Target, the UPF0102 protein EIZ39_02500 from Bacillota (possibly one domain of it): MSSVQRGRYGEDTAVRFLQDRDYLILDRNVRLLRYEVDVVAQKDNTIIFIEIKARTNEGFGKGVEYVTVAKQKKLIRTACLYLKQHSLEHYLIRFDVISITLDSTNGTAKKIEHYINAFEVG

Starting design, a 94-residue minibinder: QKKLIASLEVLFDFLDGGENPAAAQLKERIAPIIAALEAGDVAQAIRLGEDTKQFLKDNFPMDPDEEYEDENPGAAADVEVAIDILRDPEKRNQ

The site on the target combines a helical stretch (A70, K73, K74, I76, R77, C80, L81, K84, Q85, H86) with loop residues L33 and R34 and strand residue Y35. Basic side chains surround a small nonpolar patch, and the binder meets them with helix 1, helix 4 and the loop before helix 4. However plausible they look, all structures and binding effects here are only predictions. Each round mutates the parent, the best binder so far.

Problem: Binder E9 (helix 1) forms a salt bridge with target K84. In helix 4, E71 pairs with target R77, and D78 with target R34 and R77. What does E9K+E71D+D78Q do?

Solution: The modelled interface deteriorates sharply, and no reliable pose emerges. Reversing one negative charge and removing another probably suits this basic surface poorly, but the mutations cannot be judged separately.

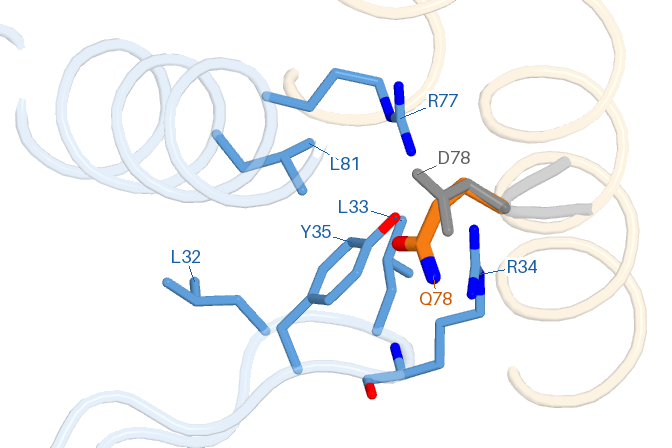
D78Q, overlaid on the parent's pose near target R34, Y35 and R77, with the old side chain gray, the new one orange and target residues blue. The close-ups each come from a single predicted structure, whose polar contacts are dashed; the description keeps to bonds found in a majority of the models.

Problem: Binder F14 (helix 1) lies against target I76, R77 and C80, while loop residue E67 pairs with target K74. How does F14Y+E67Q+D78H fare?

Solution: It is strongly disfavored by the calculation, which cannot place the binder with confidence. The lost acids, a hydroxyl added at the nonpolar patch, or both could be responsible.

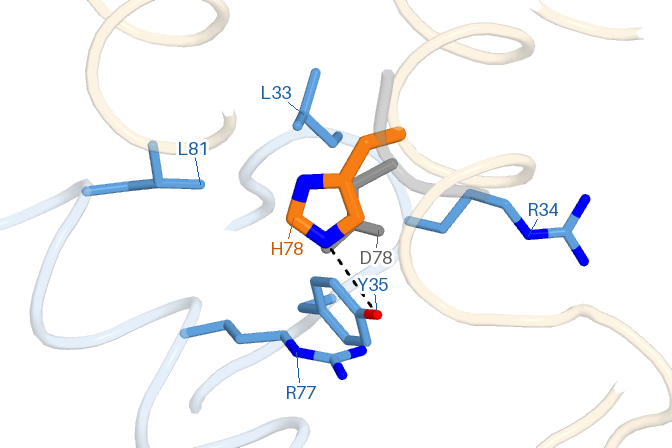
D78H beside target L33, R34, Y35, R77 and L81.

Problem: Binder D70, in the loop, makes no lasting contact with the target. What follows from D70E?

Solution: The mutation is predicted to be neutral, and the parent stays. E70 also stays clear of the target, so its extra length presumably matters little. Binder E66 gains a backbone hydrogen bond to target R34, without evident benefit.

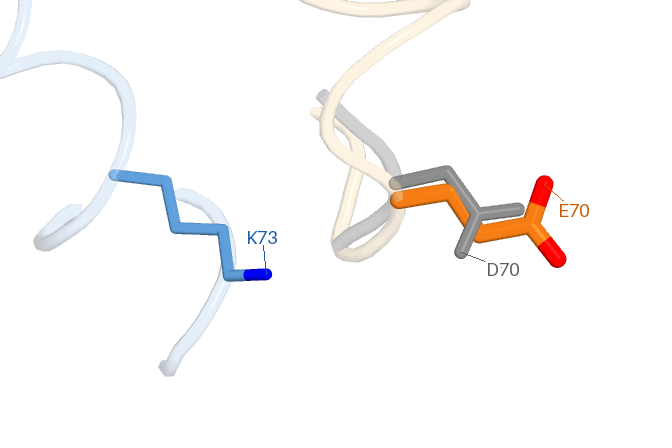
D70E near target K73.

Problem: The ring of binder F14 spans target I76, R77 and C80. What happens with F14Q alone?

Solution: Predicted binding is greatly reduced. Q14 still touches target R77 but leaves I76 and C80, suggesting that this patch needs a broad nonpolar partner.

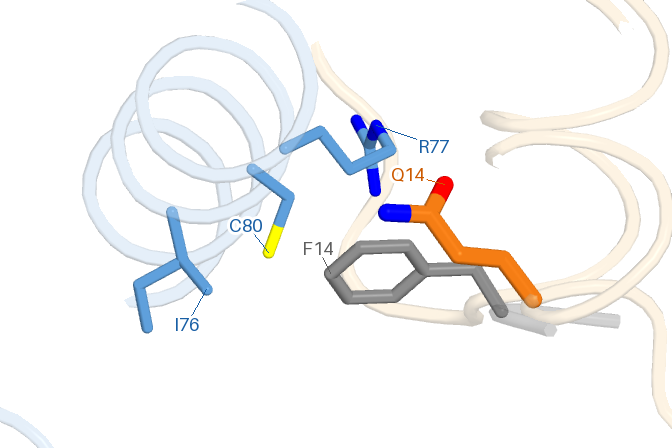
F14Q facing target I76, R77 and C80.

Problem: Binder K3 (helix 1) touches target Q85, and loop residue E66 grazes target R34. Besides its salt bridges, binder D78 hydrogen-bonds to target Y35. What is the effect of K3Q+E66Q+D78V?

Solution: The set is predicted to be highly deleterious, leaving no dependable pose. Valine cannot replace the polar contacts of D78, a likely cause, although position 78 has only changed in company with others.

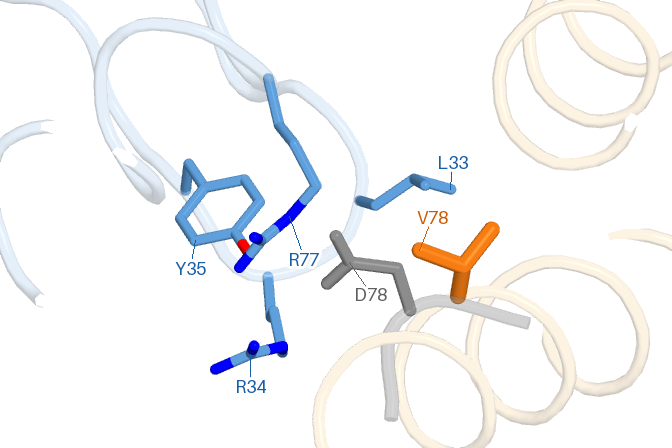
D78V, overlaid on the parent's pose, with target L33, R34, Y35 and R77.

Problem: Binder V10 sits against target C80, L81 and K84, one helical turn from F14. How does K3D+V10I+F14H compare with the parent?

Solution: The calculation heavily disfavors it and finds no convincing arrangement. A more polar residue at 14 would fit the result for F14Q, but K3D and V10I may contribute.

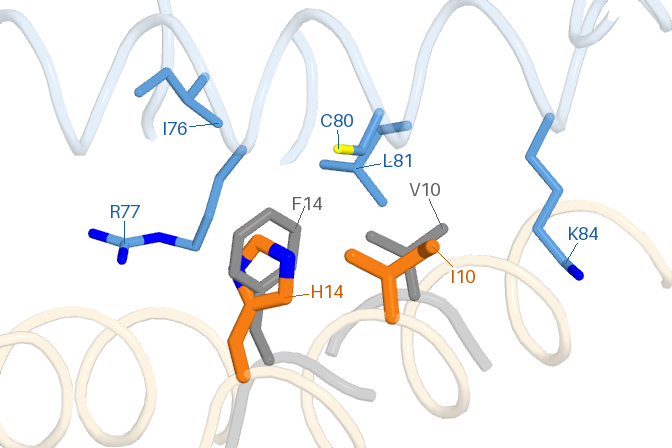
V10I and F14H opposite target I76, R77, C80, L81 and K84.

Problem: Binder P73, early in helix 4, has no persistent target contact. What does P73L do?

Solution: Predicted binding is improved, and this becomes the parent. L73 makes no lasting contact either, so the effect is probably indirect, perhaps because leucine suits a helix better than proline. Binder G74 moves its backbone hydrogen bond from target R34 to R77, and binder K3 and E66 gain such bonds to target Q85 and R34 respectively. Binder D78 loses touch with target Y35.

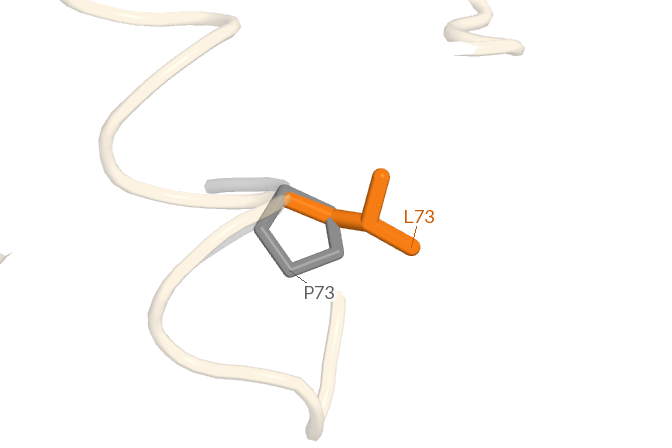
P73L, with no target residue close enough to draw.

Problem: Binder Q1 lies off the interface, V10 meets target C80, L81 and K84, and E67 now rests on target A70, K71 and K74. What comes of Q1M+V10W+E67D?

Solution: The combination is predicted to be harmful. D67 gains a salt bridge to target K74, but W10 trades target L81 for R77, and binder A6 and E9 lose target K84. The bulky tryptophan may disturb its neighbours, though this round does not isolate it.

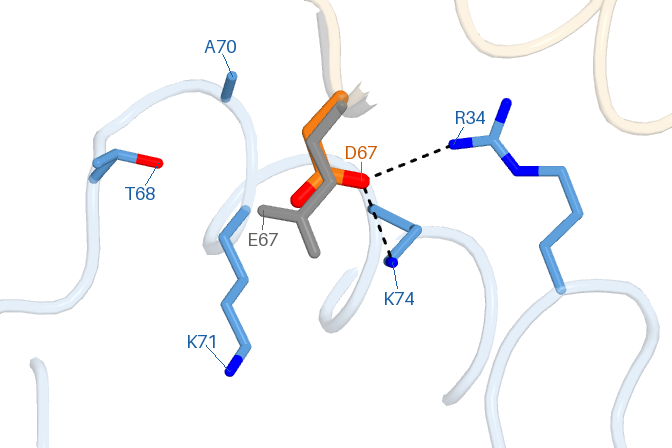
E67D among target R34, A70, K71 and K74.

Problem: Binder A75, in helix 4, only brushes target R77. How does A75V fare?

Solution: The modelled interface improves, and V75 is carried forward. It too only skims target R77, while binder G74 regains its backbone hydrogen bond to target R34. Valine may settle the helix slightly differently, but its own contacts do not explain the gain.

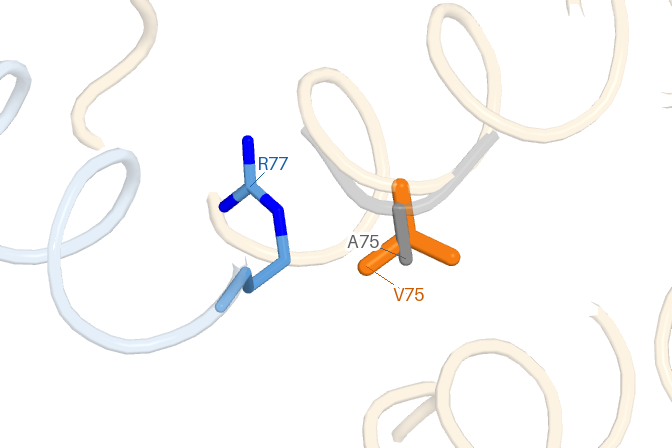
A75V near target R77.

Problem: Binder V10 still sits against target C80, L81 and K84. What does V10W do by itself?

Solution: It is predicted to be very harmful. W10 touches the same residues, but binder A6 loses target K84 and Q85, and binder E9 no longer lies snugly against target K84. The large ring probably holds helix 1 away from the surface.

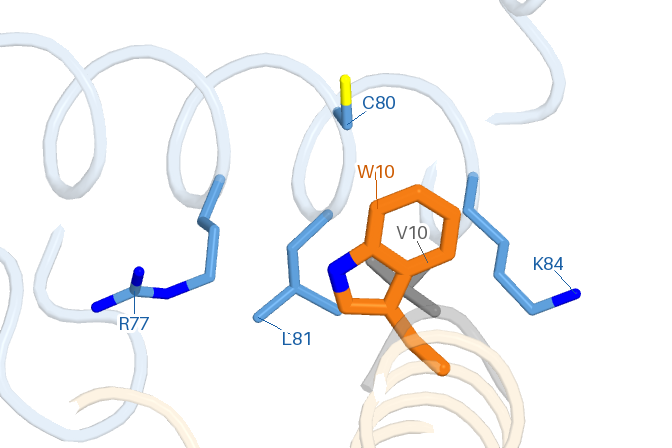
V10W with target R77, C80, L81 and K84.

Problem: Two of those partners of binder V10, target C80 and L81, are nonpolar. What about V10R?

Solution: Predicted binding is drastically reduced, and the pose becomes uncertain. Arginine is long and would bring positive charge close to target K84. Taken with tryptophan, this suggests that the position wants something compact and nonpolar.

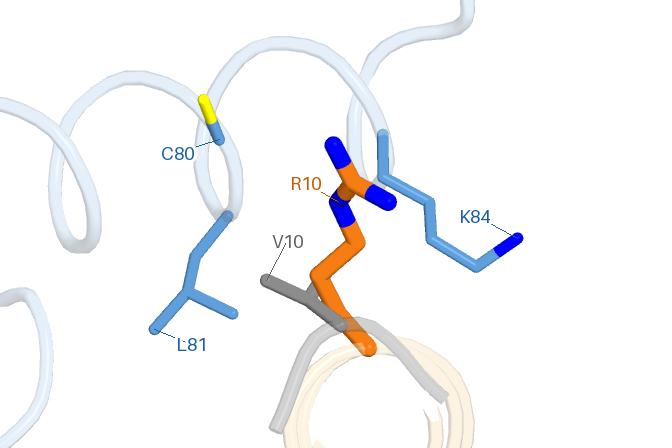
V10R facing target C80, L81 and K84.

Problem: Binder E9 both lies along target K84 and forms a salt bridge with it. What is the result of E9Q?

Solution: The mutation is predicted to be harmless but brings no gain, so E9 stays. Q9 keeps the contact without the charge pair, which implies that this salt bridge contributes little.

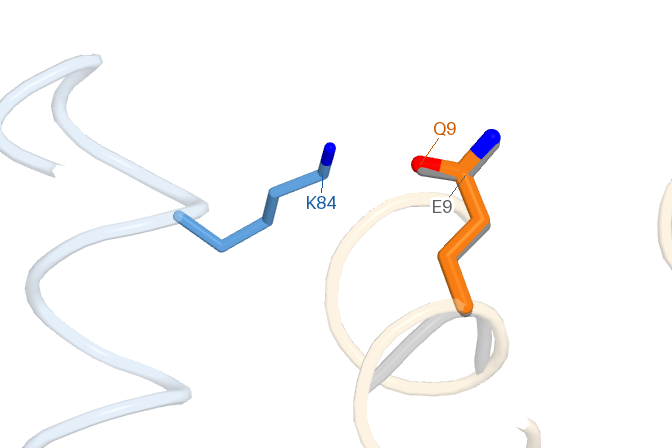
E9Q beside target K84.

Problem: In helix 4, binder G74 makes a backbone hydrogen bond to target R34, and A77 touches the same arginine. Binder Q1 has no steady partner. What does Q1M+G74E+A77K do?

Solution: The set is predicted to be beneficial, and all three mutations enter the parent. E74 keeps the backbone bond and adds a salt bridge to target R34. Binder K77 touches that arginine despite their like charges, and M1 stays clear. Binder E71 settles against target R77, while K3, P64 and E66 lose backbone bonds to the target. The new salt bridge is a plausible cause, but no mutation can be credited alone.

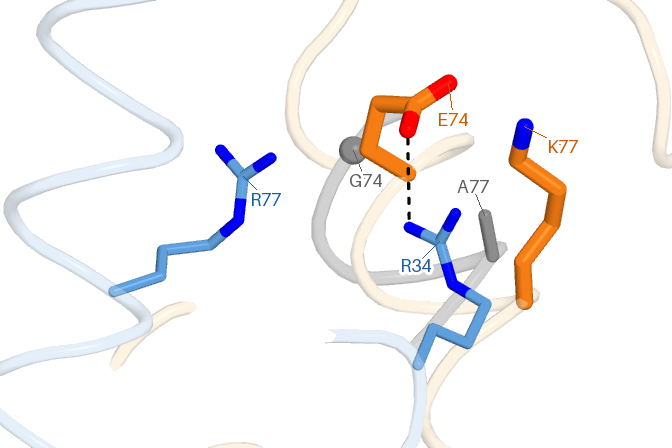
G74E and A77K with target R34 and R77.

Problem: Binder E69, in the loop, now makes only glancing contact with target K73. How does E69F compare?

Solution: Predicted binding is essentially unchanged, so the parent is kept. F69 lies against target A70 and K73, and binder E71 gains a salt bridge to target K73 while losing close packing with target R77. These changes may offset each other.

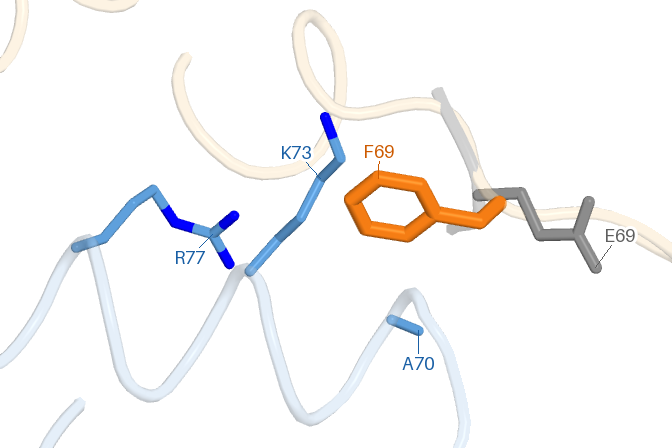
F69, replacing E69, near target A70, K73 and R77.

Problem: Helix 4 has changed since tryptophan was last tried at binder position 10, where valine still meets target C80, L81 and K84. What does V10W do in this parent?

Solution: The modelled interface deteriorates, though less severely than before. W10 also reaches target R77, but binder E9, F14 and E71 lose packing with target K84, C80 and R77 respectively. Again, its bulk seems to come at the expense of other contacts.

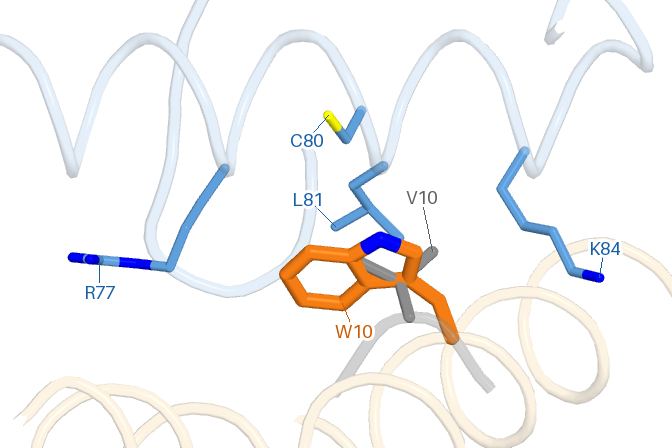
V10W in the current parent, with target R77, C80, L81 and K84.

Problem: Binder E67 now only grazes target A70 and K74. What is the effect of E67D alone?

Solution: It is predicted to be neutral and is not adopted. The shorter D67 has no stable target contact, and there was probably little to lose.

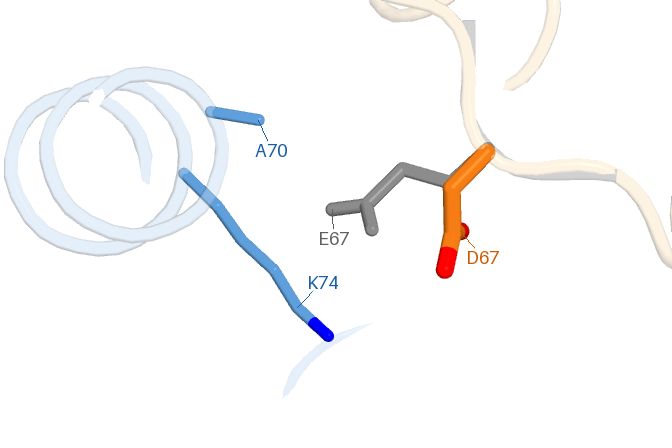
E67D near target A70 and K74.

The best design overall carries Q1M+P73L+G74E+A75V+A77K. It has a confidently modelled interface and is predicted to bind far better than the start.

Final design: MKKLIASLEVLFDFLDGGENPAAAQLKERIAPIIAALEAGDVAQAIRLGEDTKQFLKDNFPMDPDEEYEDENLEVAKDVEVAIDILRDPEKRNQ

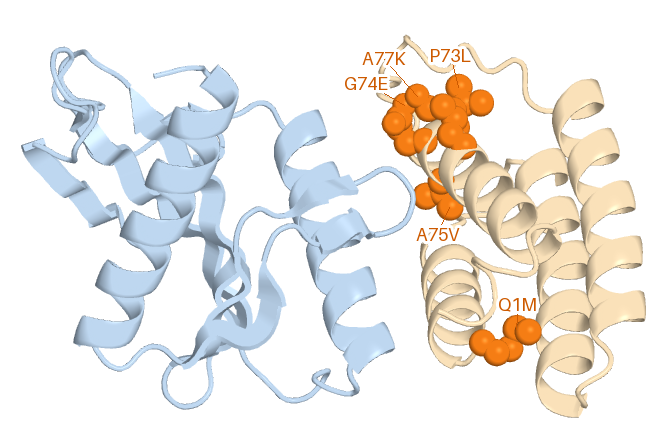
The final complex, with the target pale blue, the binder pale orange and side chains that differ from the start as orange spheres.

The predictions favor two anchoring regions on the binder. Helix 1 needs a compact nonpolar residue at 10, against target C80, L81 and K84, and a broad nonpolar one at 14, over target I76, R77 and C80. Valine and phenylalanine fill these roles. Helix 4 supplies acids, with E71 at target R77, E74 at target R34, and D78 at target R34 and Y35, while binder V81 covers target L33 and R34. The case for these acids rests on modelled contacts and combined mutations. Leucine at binder position 73 and valine at 75 are also favored, probably through indirect effects.

The calculations argue against tryptophan or arginine at binder position 10, glutamine at 14, and combinations that remove D78. They are largely indifferent to the charge being neutralized at 9 and to the single mutations tried at loop positions 67, 69 and 70.